The problem here is a mixed surface. The target, a phage tail assembly protein from Acrocarpospora phusangensis, offers a helical face where greasy side chains (Leu, Met, Phe, Ile) sit among acids, arginines, a lysine and small polar groups. A binder has to cover the greasy part without stranding the polar groups beside it. Structures and binding verdicts alike are computed: they reflect how good an interface looks to a model, and no experiment stands behind them.

Target sequence: MGGGLTMGFVRANELTIDFDEDHELHGLEVKIRRLSVEEFVEVEKVLDGPGLLPKIDVFAQLLISWNNERPDGSAIPANAEGLRSMDLQFATMLMNGFTRVVTGAPRPLAASSRPGGPDPEVEASIPME
Starting binder, a 63-residue minibinder: MRRRFWWERFRNADFDLDEWEKQMEQNLEWLAEQWKGGGISDEQYEFLRRFFERWFEDIAEYF

A model of the two together, with the target as the first chain:
């Protein structure tokens, strides 16, 4: 009951996972949705258990979008199928980014001083060279 | 940001357990900094610490 606790629309319901300039995934931007407390408990149970694929799948349920594409320019879908098509190193780095963003978002003010936020060039894409 | 992102090395990436362990240790260090700074609760800290360690263990078993 209780339509997912309804309060979700009032706050920013998206988080962005991105990576600093010296990171192998620099340039990747991934949007995920915030979880309700109830949803987080269920995700937590999976993350506490064994197996890489169950963890990948539960994370994939949070995916909204990303700028990840195939060589021909078509989008790799932001879902379990797309994520499973990537290699393990990609998945690991993305899951690490996920945990950093999730823990930085719910807590206090210190995380808000991060300067890497809305850089105008991020939208325009870097490869202007 | 419209640089196409494609992980070209997924088929040819060399597995190196030491590199994966270093990534885990960096995440644990970052986590401890957040915890000491009051940015995350004790419960969040314990959960994320276990997550980083278990993910590495799953990786090690995968290879």
């Amino acid at each position: 009951m209780g339509g997912g606790l309804t309060m979700g629309f009032v706050r920013a319901n998206e988080l962005t996972i991105d990576f600093d300039e010296d990171h192998e995934l620099h340039g990747l931007e991934v949007k995920i949705r915030r979880l309700s407390v109830e949803e987080f408990v269920e995700v937590e149970k999976v993350l506490d258990g064994p197996g890489l694929l169950p963890k990948i799948d539960v994370f994939a349920q949070l995916l909204i979008s990303w700028n990840n594409e195939r060589p021909d320019g078509s989008a790799i879908p932001a879902n379990a199928e797309g994520l499973r098509s990537m290699d393990l190193q990609f998945a690991t780095m993305l899951m690490n980014g996920f945990t950093r963003v999730v823990t930085g978002a719910p807590r206090p003010l210190a995380a808000s001083s991060r300067p890497g936020g809305p850089d105008p060039e991020v939208e325009a894409s870097i490869p202007m060279e | 940001m419209r640089r196409r992102f494609w992980w070209e090395r997924f088929r040819n990436a060399d597995f190196d357990l030491d590199e994966w362990e270093k990534q885990m240790e960096q995440n644990l260090e970052w986590l401890a900094e957040q915890w000491k700074g009051g940015g995350i609760s004790d419960e969040q800290y314990e959960f994320l610490r276990r997550f980083f360690e278990r993910w590495f263990e799953d990786i090690a078993e995968y290879f």

In the starting model, three binder helices lie on the target. Helix 1 places Trp7 against target Leu25, Met86 and Phe90. Helix 2 reaches target Asn96 and Arg100 through Asn27 and Trp30. Helix 3 lays Phe47, Phe51 and Trp55 along target Phe40, Leu47, Leu52 and Met95, while Arg50 pairs with target Asp48 and Asp58 with target Lys55. This design is the first parent.

The first mutant is Trp7Glu/Gln26Glu/Gly39Asn. Trp7 packs on target Leu25, Met86, Asp87, Gln89, Phe90 and Met93 and hydrogen-bonds to Asp87; Gln26 has no steady contact, and Gly39 only grazes Thr103. Entry note: this variant is predicted to bind less tightly than the parent, which stays. The model gives no pose worth reading for new contacts. A likely cost is a negative charge near Asp87 in place of a broad aromatic ring.

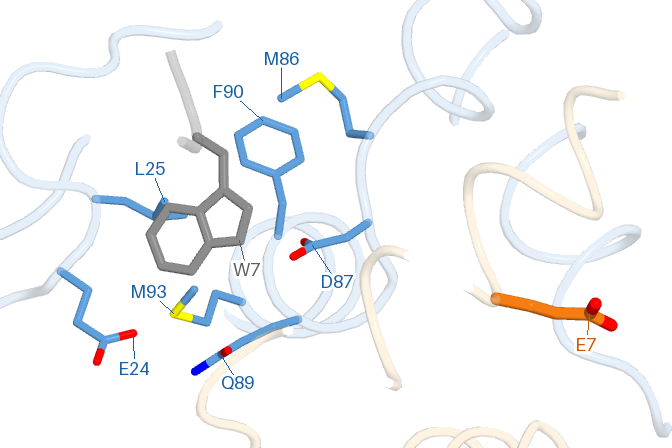
Trp7Glu laid onto the parent's pose, old side chain gray and new one orange, with target residues including Leu25, Asp87 and Phe90 in blue. Here and below, any dashes link polar atoms that lie close in one sampled model; only those that persist from model to model count as bonds in the text.

Next comes Trp7Arg/Trp30Lys/Gln44Glu. Trp7 has the contacts just described, Trp30 packs on target Arg100, and Gln44 brushes Pro106. For this mutant, the interface is predicted to be far worse, and the parent stays. Again no dependable pose emerges. Two aromatic surfaces are gone, and Lys30 would probably repel Arg100, as both are positive.

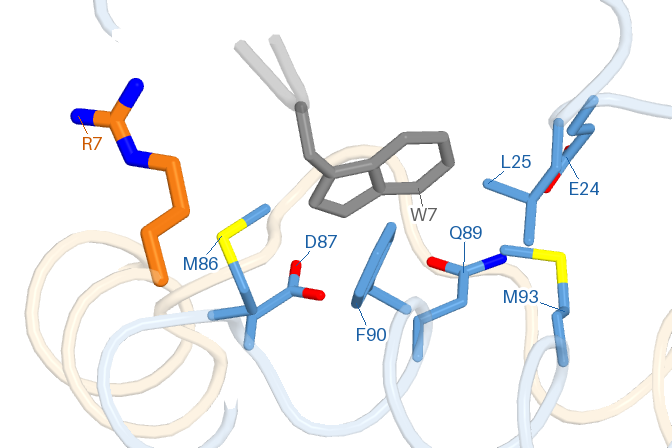
Trp7Arg laid onto the parent's pose, near target Leu25, Met86, Asp87 and Phe90.

The mutant Met1Gln/Arg2Asn/Phe5Met changes the start of the chain. Met1 packs on target Glu29 and Asn67, Arg2 forms a salt bridge with Glu69, and Phe5 packs on Leu25, Leu28 and Phe90 while its backbone hydrogen-bonds with that of Glu69. Predicted affinity versus the parent: lower, so the parent stays. The new contacts cannot be trusted, but neutral Asn2 cannot keep the salt bridge, which may be part of the loss.

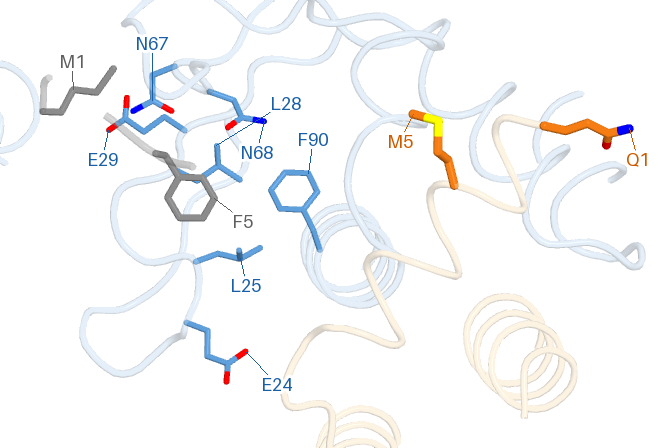
Phe5Met and Met1Gln laid onto the parent's pose, with target Leu25, Leu28, Glu29, Asn67 and Phe90.

Phe5Asn/Trp7Glu/Asn27Thr follows. Phe5 and Trp7 have the contacts given above; Asn27 packs on target Asn96 and hydrogen-bonds to Asn96 and Arg100. Quick pass: the combination is predicted to hurt binding, and the parent is kept. No firm pose is available. Glu7 again gives up aromatic surface beside Leu25 and Phe90, a plausible contributor; the shares of the other two changes stay unknown.

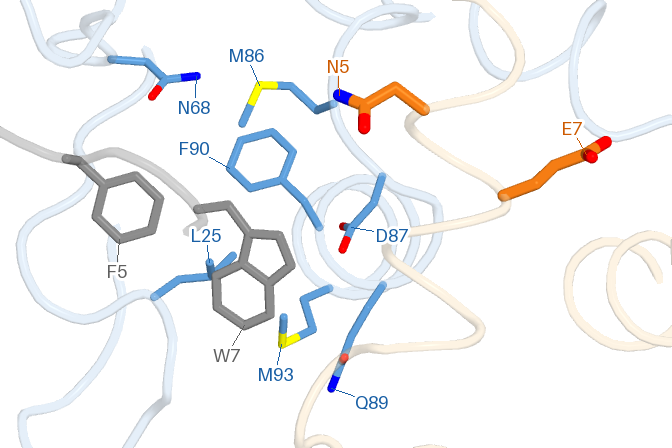
Phe5Asn and Trp7Glu laid onto the parent's pose, with target Leu25, Asp87, Phe90 and Met93.

In Arg4Met/Phe10Trp/Ile40Met, Arg4 packs on target Glu69, Phe10 packs on Asp87 and hydrogen-bonds to it through its backbone, and Ile40 packs on Thr103. Entry note: predicted to bind less tightly than the parent, which remains. The new arrangement is too uncertain to interpret. Met4 lacks the positive charge that suits Glu69, one possible reason among three changes.

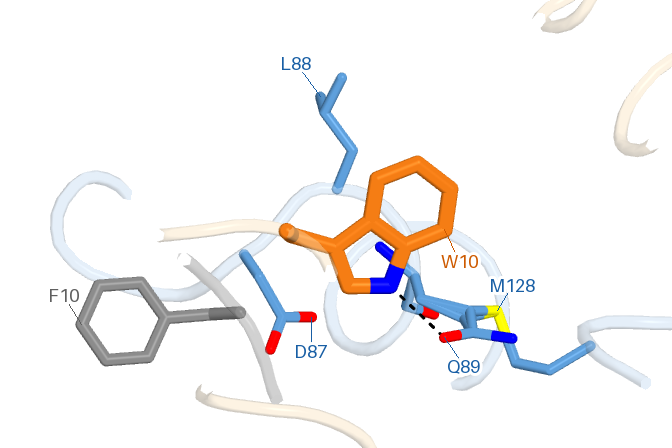
Phe10Trp, with target Asp87, Leu88, Gln89 and Met128.

The mutant Asp14Gly/Asn27Met pairs a loop residue that has no steady contact, Asp14, with Asn27, which hydrogen-bonds to target Asn96 and Arg100. For this mutant, the interface is predicted to be worse; the parent stays. Met27 cannot make those side-chain hydrogen bonds, but without a reliable pose the contacts do not explain the result.

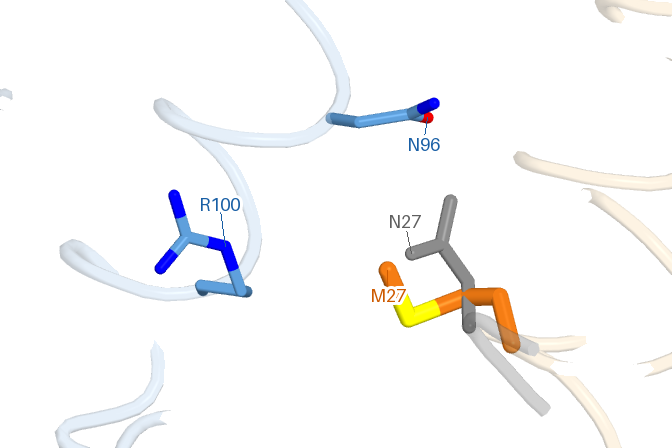
Asn27Met, with target Asn96 and Arg100.

Trp30Tyr/Arg54Gln touches helices 2 and 3. Trp30 packs on target Arg100, and Arg54 lightly touches Asp48. Predicted affinity versus the parent: lower, and nothing is carried forward. The pose is again unreliable. Gln54 is neutral, so a favorable charge near Asp48 is probably lost.

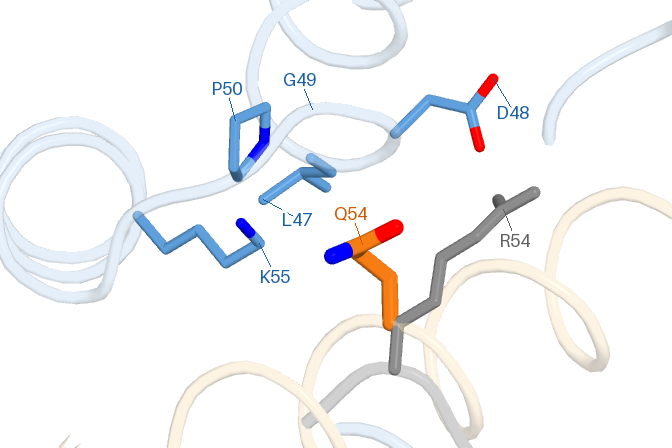
Arg54Gln, with target Leu47, Asp48, Gly49, Pro50 and Lys55.

With Arg2Lys/Phe5Ser/Phe47Gln, Arg2 starts in its salt bridge with target Glu69, Phe5 sits on Leu25, Leu28 and Phe90, and Phe47 packs on Phe40, Glu44 and Leu47. Quick pass: predicted to hurt binding, so the parent stays. No settled interface can be described. Lys2 keeps its positive charge; polar Gln47 facing Phe40 and Leu47 is a more likely liability, though Ser5 may share in it.

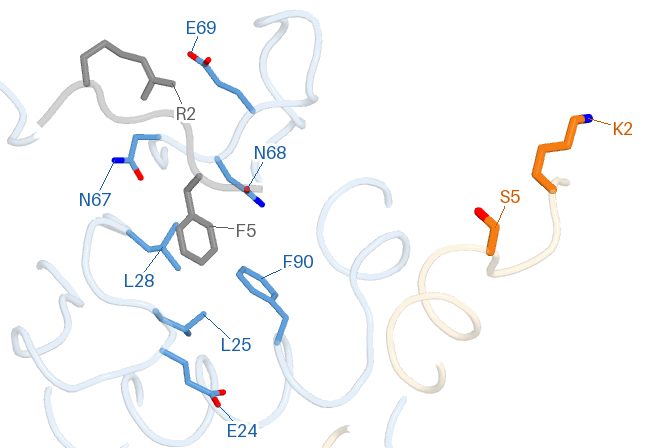
Phe5Ser and Arg2Lys laid onto the parent's pose, with target Leu25, Leu28, Glu69 and Phe90.

Asn27Ile/Phe52His comes next. Asn27 holds target Asn96 and Arg100 by hydrogen bonds, and Phe52 packs on Thr99. Entry note: this mutant is predicted to bind far more tightly than the parent, and both changes carry forward. Ile27 now packs on Asn96, Thr99 and Arg100. His52 packs on Met95, Asn96 and Thr99 and hydrogen-bonds to the last two. Elsewhere Phe47 gains Val43 and Trp55 gains Ile56. Histidine is both aromatic and polar, which plausibly suits this mixed spot, but the two changes are not separated.

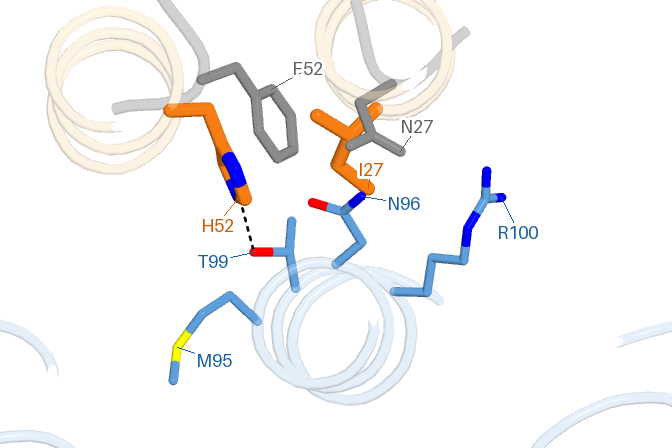
Phe52His and Asn27Ile, with target Met95, Asn96, Thr99 and Arg100.

On the new parent, the mutant is Ile27Met/Arg54Gln. Ile27 packs on target Asn96, Thr99 and Arg100; Arg54 lightly touches Leu47, Gly49, Pro50 and Lys55. For this mutant, the interface is predicted to be far worse, and the parent stays. Met27 keeps all three of its partners, while Gln54 makes only light contacts, now including Asp48. Leu48 gains Thr99 and Val102, but Phe5 loses His26, and Trp7 loses Glu24 and its hydrogen bond to Asp87. Losing a positive charge near Asp48 may matter, though the contacts hardly account for so large a drop.

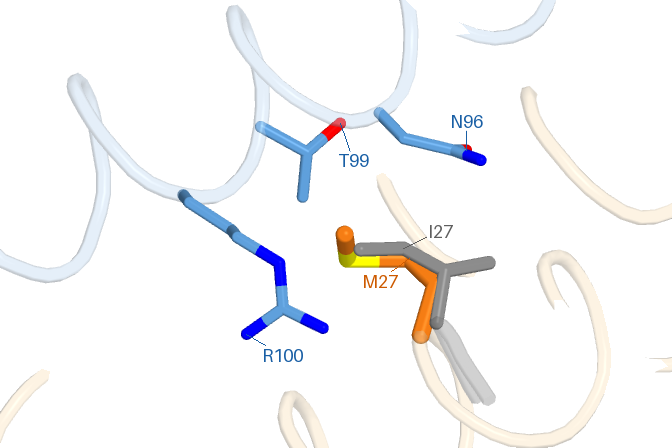
Ile27Met, with target Asn96, Thr99 and Arg100.

Arg3Phe/Phe51Tyr/Trp55Phe changes two aromatics on helix 3. Arg3 barely meets target Asn67; Phe51 packs on Leu47 and Met95; Trp55 packs on Leu52, Lys55, Ile56, Ala91, Thr92 and Met95 and hydrogen-bonds to Thr92. Predicted affinity versus the parent: far lower, so the parent is unchanged. The pose shifts. Phe3 gains Leu25, Gly27 and Leu28, and Tyr51 gains hydrogen bonds to Asn96, Thr99 and the backbone of Met95. Phe55, however, loses Ile56, Ala91 and the bond to Thr92. Its smaller ring, with no polar group, is a probable cost.

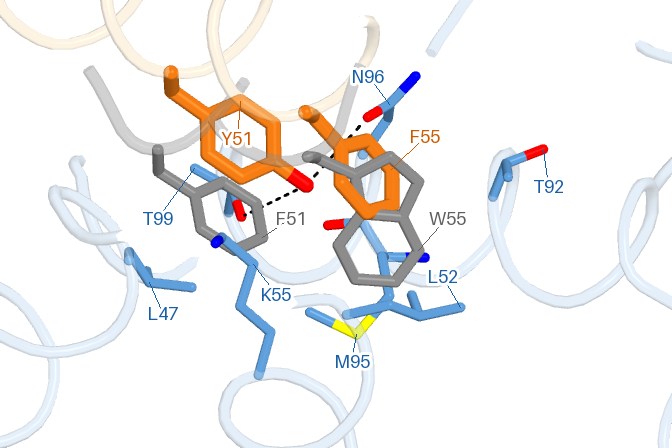
Trp55Phe and Phe51Tyr, with target Leu52, Lys55, Thr92, Met95 and Thr99.

Leu31Gln/Phe51Tyr starts from Leu31 packed on target Thr99 and Phe51 on Leu47 and Met95. Quick pass: predicted to hurt binding badly; the parent stays. There is no trustworthy pose. Both changes add polarity where the old side chains were purely greasy, which probably fits Leu47 and Met95 less well.

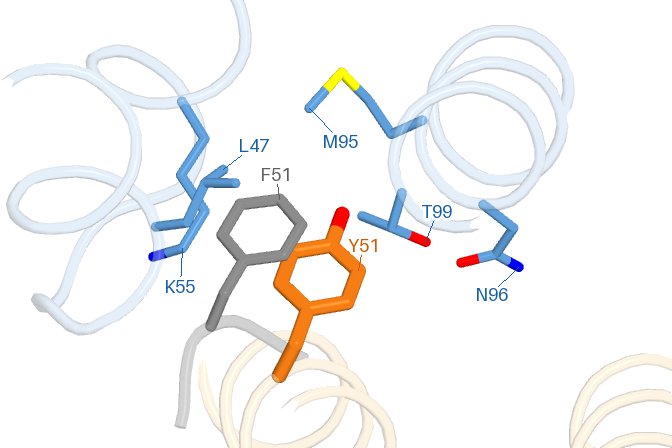
Phe51Tyr, with target Leu47, Lys55, Met95, Asn96 and Thr99.

The mutant Ile27Met/Trp30Tyr/Leu48Phe works on helices 2 and 3. Ile27 packs on target Asn96, Thr99 and Arg100; Trp30 packs on Arg100 and Gly104 and hydrogen-bonds to Thr103; Leu48 barely reaches Thr99 and Thr103. Entry note: predicted to bind more tightly than the parent, so all three changes carry forward. Met27 keeps its partners. Tyr30 stays on Arg100, adds a hydrogen bond to its backbone and keeps the one to Thr103. Phe48 packs on Phe98, Thr99, Val102 and Thr103. Its larger greasy surface is a plausible gain, and it comes despite Phe47 losing Val43 and Trp55 losing Ile56.

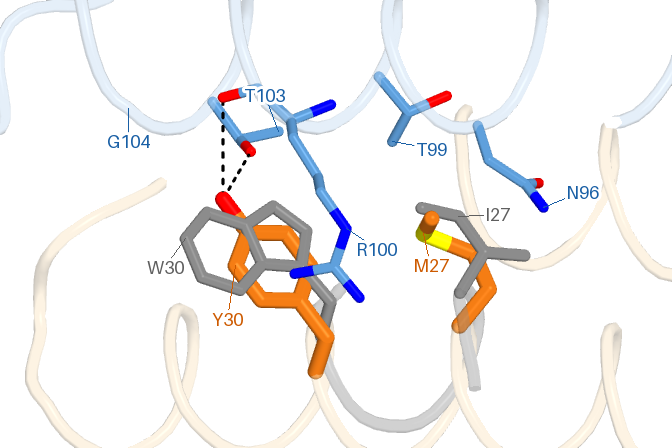
Trp30Tyr and Ile27Met, with target Asn96, Thr99, Arg100, Thr103 and Gly104.

In Phe5Glu/Phe10Leu/His52Asn, Phe5 packs on target Leu25 through Leu28, Asn67 and Asn68, with backbone hydrogen bonds to Asn67 and Glu69. Phe10 packs on Asp87, and His52 packs on Met95, Asn96 and Thr99 with a hydrogen bond to Thr99. For this mutant, the interface is predicted to be far worse; the parent stays. The pose shifts, Glu5 touches nothing steadily, and Arg4 loses its salt bridge with Glu69. Leu10 moves to Leu88. Asn52 keeps only the hydrogen bond to Thr99, so the missing ring is a likely part of the loss.

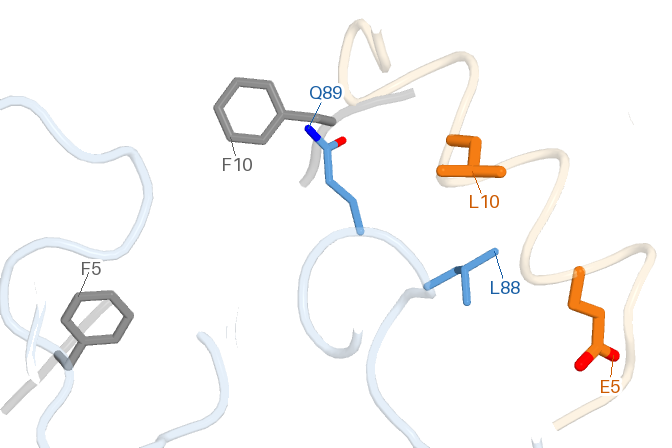
Phe5Glu and Phe10Leu, the old binder laid onto the new pose, with target Leu88 and Gln89.

Ser41Glu/Glu43Trp alters two residues that have no steady target contact. Predicted affinity versus the parent: far lower, and neither change is kept. Trp43 now packs on target Thr103, but the pose shifts: Tyr30 reaches Arg107 and Pro108, Ile40 reaches Pro106, and Trp20 leaves Leu88 and Gln89. The contacts show a rearrangement without explaining why it should be so costly.

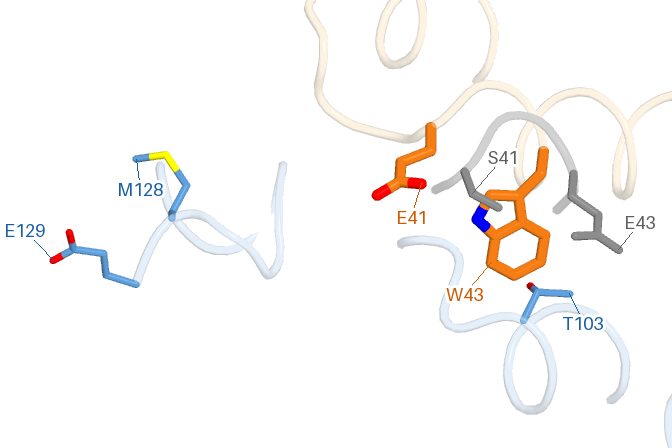
Glu43Trp and Ser41Glu, with target Thr103, Met128 and Glu129.

For Arg9His/Asn12Asp/Ile40Thr, Arg9 lightly touches target Asp87, Asn12 has no steady contact, and Ile40 packs on Thr103. Quick pass: predicted to hurt binding badly, so the parent stays. The pose is not reliable. Histidine usually carries less positive charge than arginine, a possible weakness beside Asp87.

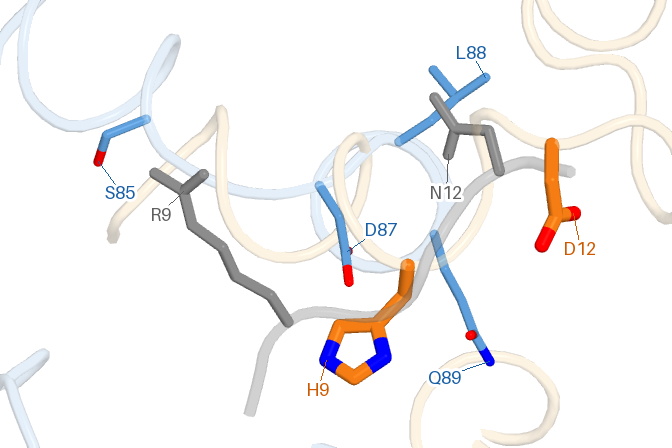
Arg9His and Asn12Asp laid onto the parent's pose, with target Ser85, Asp87, Leu88 and Gln89.

Met1Phe/Phe5Leu/Phe47Tyr begins with Met1 free of steady contact, Phe5 on target Leu25 through Leu28, Asn67 and Asn68, and Phe47 on Leu47. Entry note: predicted to bind less tightly than the parent, which stays. The pose shifts; Phe1 and Leu5 touch nothing steadily, and Arg4 loses Glu69. Tyr47 actually gains Phe40, Val43 and Glu44. Its added hydroxyl may sit poorly among greasy neighbors, but the contacts leave the cause open.

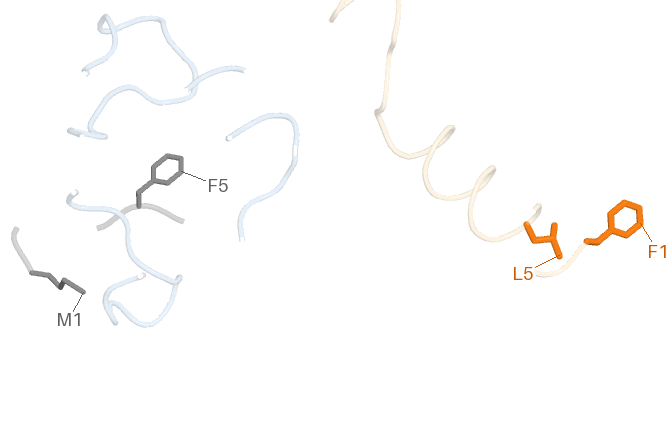
Phe5Leu and Met1Phe, the old binder laid onto the new pose, with no target residue close enough to draw.

Arg2Gln/Arg9His/Leu31Ile involves Arg2, without steady contact, Arg9, lightly on target Asp87, and Leu31, lightly on Thr99 and Thr103. For this mutant, the interface is predicted to be worse, and the parent stays. His9 packs on Asp87 and Ile31 on Thr99, yet Trp6 loses Glu69, Tyr30 its hydrogen bond to Thr103, and His52 its packing on Met95. Those losses, along with weaker positive charge near Asp87, plausibly outweigh the gains.

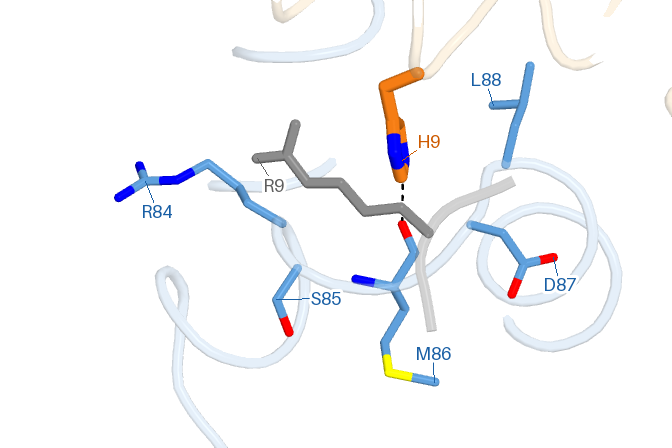
Arg9His, the old binder laid onto the new pose, with target Arg84, Ser85, Asp87 and Leu88.

Phe5Glu/Trp20Ser removes two aromatics. Phe5 packs on target Leu25 through Leu28, Asn67 and Asn68, with backbone hydrogen bonds to Asn67 and Glu69; Trp20 packs on Leu88, Gln89 and Thr92. Predicted affinity versus the parent: higher, so both changes carry forward. The pose shifts. Glu5 has no steady contact, Ser20 barely touches Thr92, and Phe15 now packs on Leu88. Arg3 loses Asn67, while Arg4 and Trp6 lose Glu69. A charged Glu5 is probably tolerable because it lies away from the target, but the contacts do not show where the gain comes from.

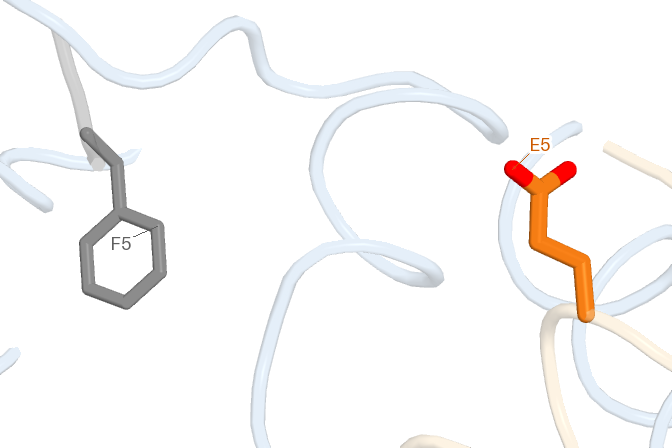
Phe5Glu, the old binder laid onto the new pose, with no target residue close enough to draw.

This last parent is the best design overall, predicted to bind far better than the start. It carries Phe5Glu, Trp20Ser, Asn27Met, Trp30Tyr, Leu48Phe and Phe52His.

Final binder: MRRREWWERFRNADFDLDESEKQMEQMLEYLAEQWKGGGISDEQYEFFRRFHERWFEDIAEYF

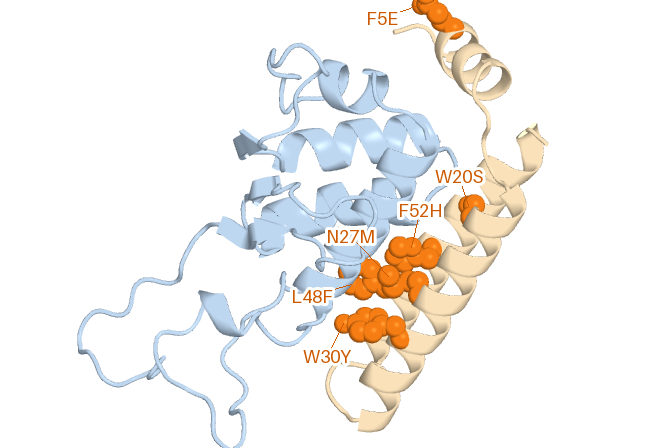
The whole final complex, target pale blue and binder pale orange, with the side chains that differ from the start as orange spheres.

What the predictions favor is a helix 3 that carries much of the interface. Positions 47, 51 and 55 want aromatic side chains against target Phe40, Leu47, Leu52 and Met95. Phe51Tyr appears only in far weaker mutants, and so does Trp55Phe, though never alone. Position 48 does well with Phe over target Phe98 and Val102. Position 52 seems to want a ring that can also hydrogen-bond, as His does with target Asn96 and Thr99.

Charge matters at the edge. Arg50 pairs with target Asp48 and Asp58 with target Lys55. Arg54 is best kept: in the final model it hydrogen-bonds to the backbone of Asp48, and both mutants with Gln54 fare worse.

On helix 2, Met27 packs on target Asn96, Thr99 and Arg100, and Tyr30 combines packing on Arg100 with a hydrogen bond to Thr103; a lysine at 30 is a poor bet beside Arg100. On helix 1, Trp7 should not become charged, since every mutant that does this loses. It now rests on target Leu52, while Trp6 covers Leu53 and Ile56. Position 5 depends on the pose: Glu appears in both a far weaker mutant and the best one. As nearly every change was tested in company, these remain leanings, not isolated effects.